Minibinder variants against a DUF3467 domain-containing protein

The target is a DUF3467 domain-containing protein, possibly a single domain of it.

Target sequence: MCTGIVETAEVSGSGKGPQGWFKLEQVNVSYDHPSDAQLAHALNIDFVNPKEGPGARVAVELNPASARKLVDAILTALSRGEASTKQPTLSTVR

Starting binder sequence: SSYHISPEALRFRRKLSRVLDAAERGDKRAGRLAVELAKYGLAEKVIKSMSKRVLEMFIRDMKEVIGALKPKDRKPLERVLARFERVLNQ

Co-folded model of the target and the binder:
């Protein structure tokens, strides 16, 4: 059964799909039957540019626990990165 | 810009992308996947879920996918395309 759960985000960035790099403009997140994953339902994430056609797409299908781990990793990386760039530091040997 | 997309329309988009992937790889399943997409996309519930903007996007995208298919595999999507065009022009 389709759950009817879809969340959409307008974003800005780049994605590398099967036809090469494209300007990433939208993410669709759904909880529904996967196309490939061996699950009854998956957390499906489609990174797309609707203006560039169906080939401008990167797709992943995650079990719910893995999806939560991804969110944690994203939030952690953002927190560390934003803290690093907001507070001036002395130049270091790198 | 973003498009708000219903669950039914998102499922259609994902099926359409799968047809394209198969067509571009020369996968013999492309025809079967196109038939499955058409059976889904011709359902009234699915079509009713699509805004004018979403229909316009799919009409454009289906033309691309039809071009990628071998002639013998095109008819199912051509039927969906015609149906979507009729709905858009009402």
């Amino acid at each position: 059964m389709c759950t009817g759960i879809v969340e959409t985000a307008e974003v800005s960035g780049s994605g590398k799909g099967p036809q090469g790099w494209f300007k990433l403009e939208q993410v669709n997140v759904s909880y529904d039957h996967p196309s490939d994953a061996q699950l009854a339902h998956a957390l499906n994430i489609d990174f797309v540019n609707p203006k560039e056609g169906p080939g401008a797409r990167v797709a992943v299908e995650l079990n719910p626990a893995s999806a939560r781990k991804l969110v944690d990793a994203i939030l952690t990386a953002l927190s560390r990165g934003e803290a690093s760039t907001k507070q001036p530091t002395l130049s270091t040997v790198r | 810009s973003s498009y708000h997309i219903s669950p039914e329309a998102l499922r259609f988009r994902r099926k359409l992308s799968r047809v394209l992937d198969a067509a571009e790889r020369g996968d013999k399943r492309a025809g079967r996947l196109a038939v499955e997409l058409a059976k889904y996309g011709l359902a009234e519930k699915v079509i009713k879920s699509m805004s004018k903007r979403v229909l316009e996007m799919f009409i454009r995208d289906m033309k691309e996918v039809i071009g990628a298919l071998k002639p013998k595999d095109r008819k199912p999507l051509e039927r969906v395309l015609a149906r979507f065009e009729r709905v858009l022009n009402q």

All structures and binding outcomes here are predicted from modelled interfaces, not measured.

1. The first mutant is Y3R/R11Y. Binder Y3, in the N-terminal loop, makes a backbone hydrogen bond to target Q26 and rests against P50, while binder R11 in helix 1 forms a salt bridge with target D32. The pair is computed to be unfavorable and is dropped. The mutant cannot be placed reliably, so its contacts are unknown. Tyrosine cannot supply the charge that pairs with D32, but either mutation could be responsible.

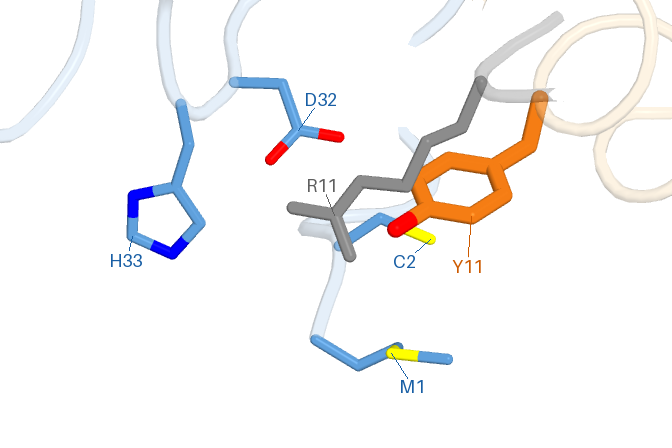
Binder mutation R11Y, with the old side chain in gray, the new one in orange and target M1, C2, D32 and H33 in blue. In every panel, a dashed line is a polar contact in that particular model; the text goes by what most predictions agree on, which may be fewer bonds.

2. E64V replaces a helix 4 glutamate that lies against target P54. Predicted affinity is about the same, and the starting sequence remains the best design so far. V64 still touches the proline, which suggests that this contact does not need a charge.

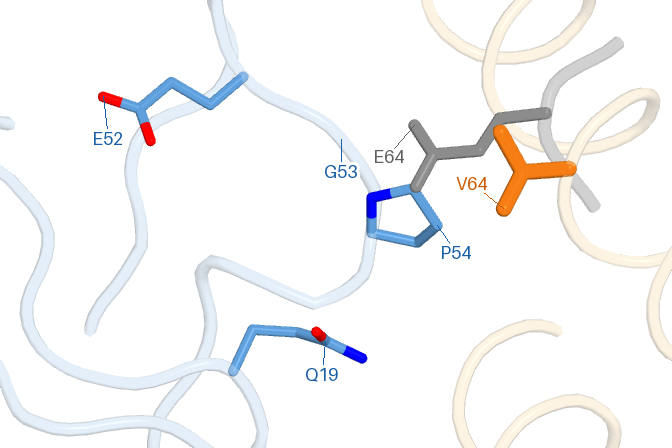
Binder mutation E64V with target Q19, E52, G53 and P54.

3. S2V changes a serine in the binder's N-terminal loop that contacts target E10. The modelled interface improves, and S2V is carried forward. V2 meets the same glutamate, and its branched, nonpolar side chain may cover the aliphatic part of E10 better than serine does.

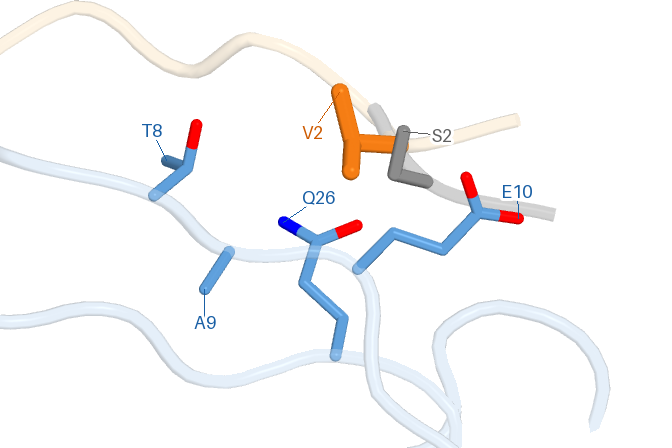
Binder mutation S2V with target T8, A9, E10 and Q26.

4. M57W puts tryptophan in helix 4, where methionine sits against target P50. The mutation is predicted to be harmful, so M57 stays. No dependable binding pose emerges. A rigid indole may not fit a space that a flexible methionine can adapt to.

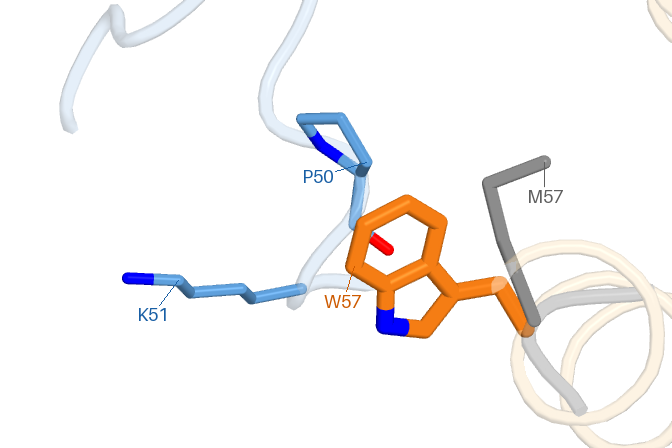
Binder mutation M57W with target P50 and K51.

5. S1N/R11P alters the binder's first residue, which grazes target E10, and the arginine paired with target D32. Predicted affinity is lower than for the best design so far, and neither mutation is kept. The binding pose is uncertain. Proline removes the charge and could distort helix 1. Both mutants lacking R11 fare worse, though each carries a second mutation that could be the cause.

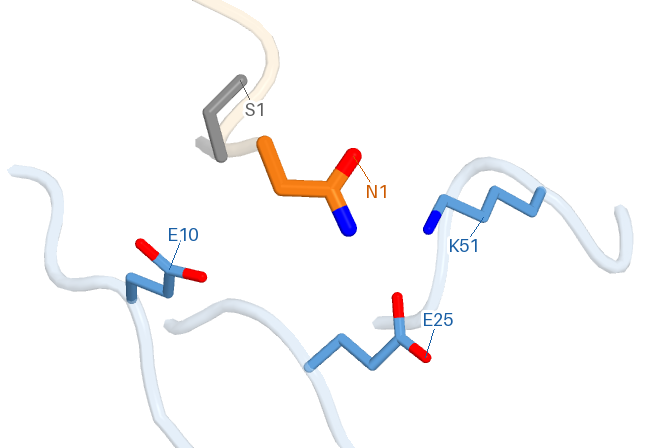
Binder mutation S1N with target E10, E25 and K51.

6. Y3R/R60K changes two binder residues near target P50 and K51. Y3 lies against both and makes its backbone hydrogen bond to target Q26, while R60 in helix 4 hydrogen-bonds to the P50 backbone and contacts K51. The modelled interface deteriorates sharply, and the pair is discarded. The new side chains cannot be located with confidence. Losing the aromatic ring could matter, as could lysine's shorter reach and more limited hydrogen bonding.

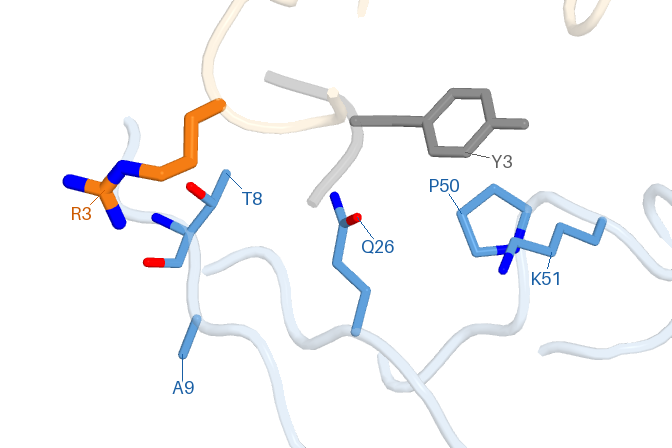
Binder mutation Y3R, laid onto the earlier design's pose, with target T8, A9, Q26, P50 and K51.

7. R14W replaces a helix 1 arginine that touches target N44 and forms salt bridges with D46 and E61, close to the like charge of target R57. It is computed to be unfavorable, and R14 is retained. Without a trustworthy pose, the likely explanation is that pairing with the acidic residues is worth more than any relief from repulsion by R57.

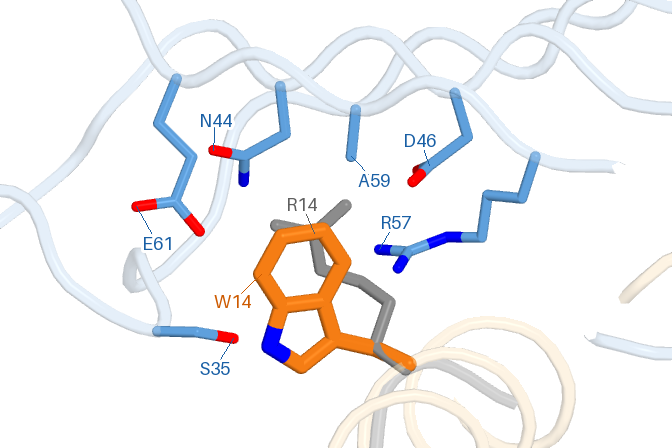
Binder mutation R14W, laid onto the earlier design's pose, with target residues including N44, D46, R57 and E61.

8. R13Q shortens and neutralizes a helix 1 side chain that leans on target V48. Predicted affinity is higher, making S2V/R13Q the best design so far. Q13 only brushes target N28, so the contacts do not explain the gain.

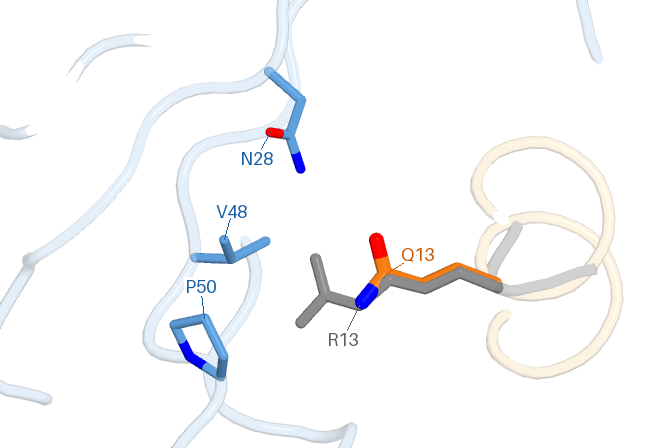
Binder mutation R13Q with target N28, V48 and P50.

9. Y3F/R14Q removes the hydroxyl from the tyrosine contacting target Q26 and P50, and the charge from the position paired with target D46 and E61. The combination is predicted to be harmful and is set aside. F3 preserves the tyrosine's contacts, whereas Q14 makes only glancing contact with target S35, N44, D46 and R57. The lost salt bridges are a plausible cause, consistent with R14W, although Y3F is not tested alone.

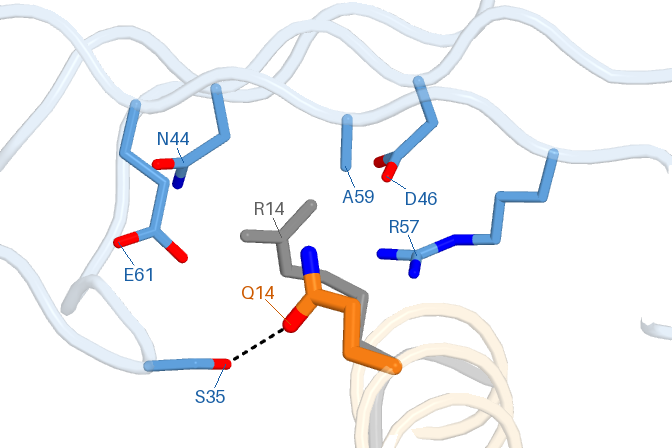
Binder mutation R14Q with target residues including S35, N44, D46, R57 and E61.

10. R18D reverses the charge of a helix 1 residue that just reaches target S35. It is predicted to be harmless but brings no clear gain, so the best design so far is unchanged. D18 has no persistent target contact, and binder R14 now lies against target R57. Position 18 appears to contribute little in this pose.

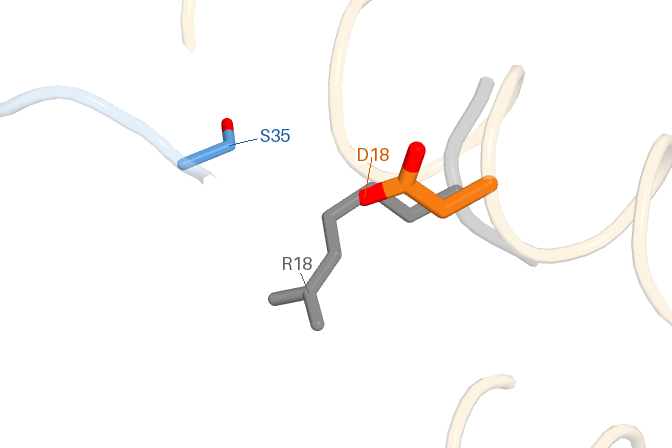
Binder mutation R18D with target S35.

11. I5G removes a side chain in the N-terminal loop that lightly touches target V6, T8 and N28. The modelled interface deteriorates, and the mutation is not kept. G5 makes no lasting contact with the target. Elsewhere, binder R14 gains packing against target D46, and binder S17 trades its hydrogen bond to target R57 for one to the P54 backbone. Glycine may loosen the loop as well as removing nonpolar surface.

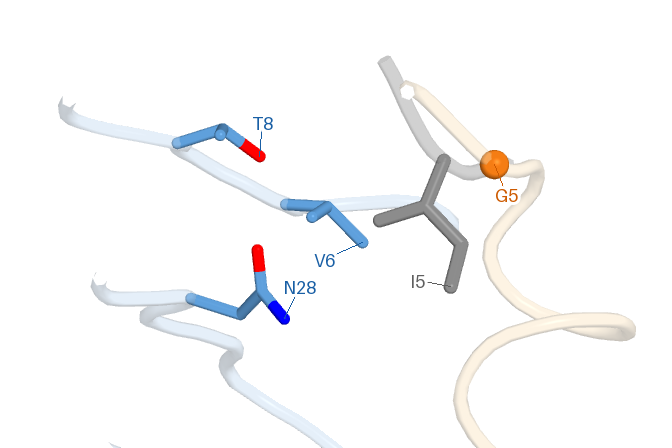
Binder mutation I5G with target V6, T8 and N28.

12. V2L/H4R changes the loop valine beside target E10 and a histidine with no regular target partner. Predicted affinity is essentially unchanged, and neither mutation is adopted. L2 spreads across target T8, E10 and Q26, while R4 remains unengaged. The wider contact brings no evident benefit in this pair, so valine may already be large enough.

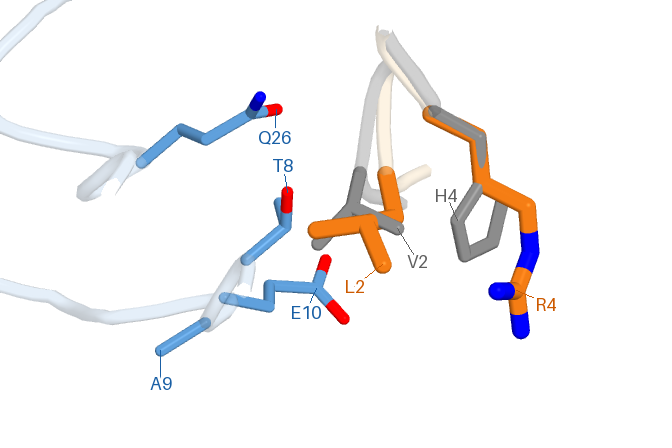
Binder mutations V2L/H4R with target T8, A9, E10 and Q26.

13. R60Q replaces the helix 4 arginine that hydrogen-bonds to the backbone of target P50 and rests against K51. Predicted affinity is much lower, so R60 stays. Q60 has no sustained target contact, and new packing of binder Y3 against target Q26 does not compensate. This single mutation shows the importance of R60 in the model, probably because its long side chain can deliver a hydrogen bond donor to the P50 carbonyl.

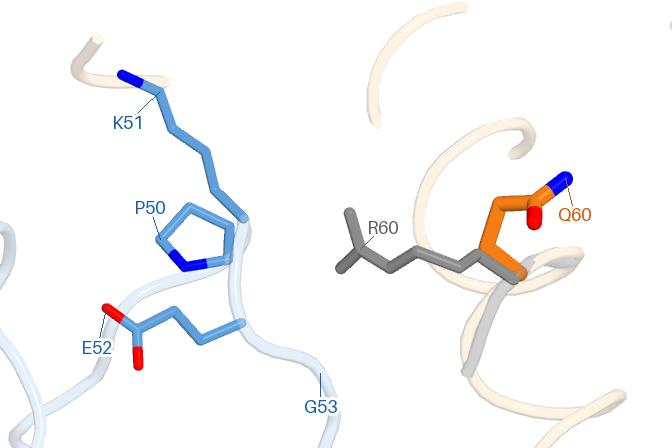
Binder mutation R60Q with target P50, K51, E52 and G53.

14. S17D/D61Q involves both contacting helices. Binder S17 in helix 1 touches and hydrogen-bonds to target R57, and binder D61 in helix 4 sits against target G53 and P54. The pair is computed to be strongly unfavorable and is rejected. D17 forms a salt bridge with R57, while Q61 keeps P54 but loses G53. The cost of partly burying an aspartate, or a poorer fit against the target loop, might outweigh the new charge pair, but the contacts do not settle it.

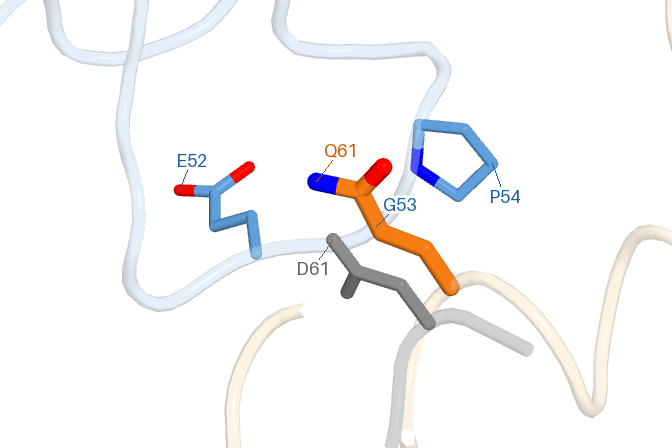
Binder mutation D61Q with target E52, G53 and P54.

15. I5L/R18D changes the loop isoleucine that skims target V6, T8 and N28 and the helix 1 arginine that grazes target S35. The modelled interface improves greatly, and both mutations join the best design so far. L5 touches V6 and N28 only lightly, and D18 now forms a salt bridge with target R57. Binder Q13 gains a hydrogen bond to target N28, binder R14 settles against target D46, and binder S17 switches its hydrogen bond from target R57 to the P54 backbone. Since R18D alone is neutral, the gain seems to need leucine, either by itself or together with D18, perhaps through a small shift in how helix 1 sits.

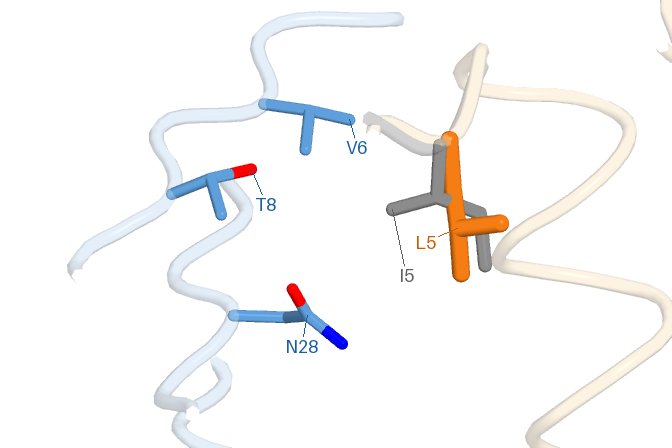
Binder mutation I5L with target V6, T8 and N28.

16. L5R puts a charged side chain in place of the leucine at the edge of target V6 and N28. It is predicted to be very harmful, and L5 is retained. R5 finds no stable partner, and binder V2 loses its contacts with target T8, E10 and Q26, although binder R14 gains a hydrogen bond to target S35. Taken with I5G, this suggests that a nonpolar residue at position 5 helps hold the N-terminal loop against the target.

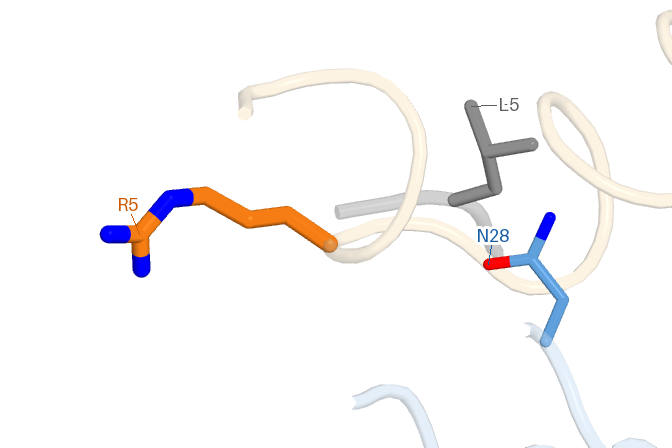
Binder mutation L5R with target N28.

The best design overall is S2V/I5L/R13Q/R18D, from mutant 15. Its interface is modelled with confidence, and its predicted affinity is much higher than that of the starting binder.

Final binder sequence: SVYHLSPEALRFQRKLSDVLDAAERGDKRAGRLAVELAKYGLAEKVIKSMSKRVLEMFIRDMKEVIGALKPKDRKPLERVLARFERVLNQ

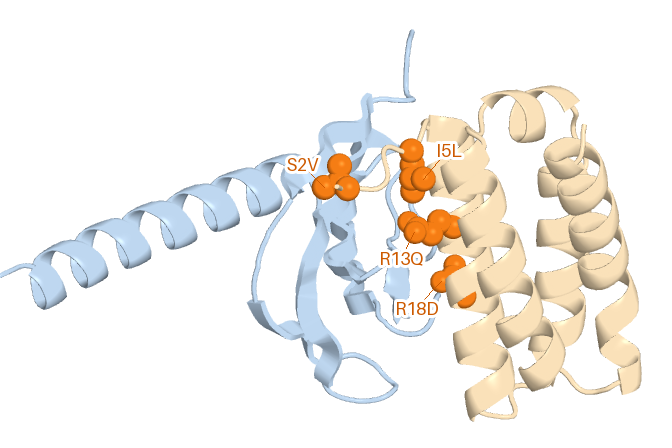
The whole final complex, with the target in pale blue, the binder in pale orange and side chains that differ from the start as orange spheres.

The predictions favor a binder whose helix 1 complements the charges on the target's strands. Arginine at binder position 14 pairs with target D46 and E61, and arginine at 11 pairs with target D32, though support for R11 comes only from double mutants. In the final model, binder D18 and D21 pair with target R57, and glutamine, preferred over arginine at 13, hydrogen-bonds to target N28. Binder P7, L10 and L20 add nonpolar contacts and binder E24 hydrogen-bonds to target Q19, but these positions, like D21, are not varied.

Along the target stretch from P50 to P54, the predictions favor arginine at binder position 60 to reach the backbone, and methionine over tryptophan at 57. Position 64 accepts either glutamate or valine. In the binder's N-terminal loop, they favor an aliphatic residue at 2, leucine at 5 alongside D18 in helix 1, and probably an aromatic ring at 3 against target P50.

The binder changes predicted to be worth avoiding are loss of R14 or R60, glycine or arginine at 5, tryptophan at 57, and the S17D/D61Q pair. An added salt bridge or a wider contact does not by itself ensure higher predicted affinity.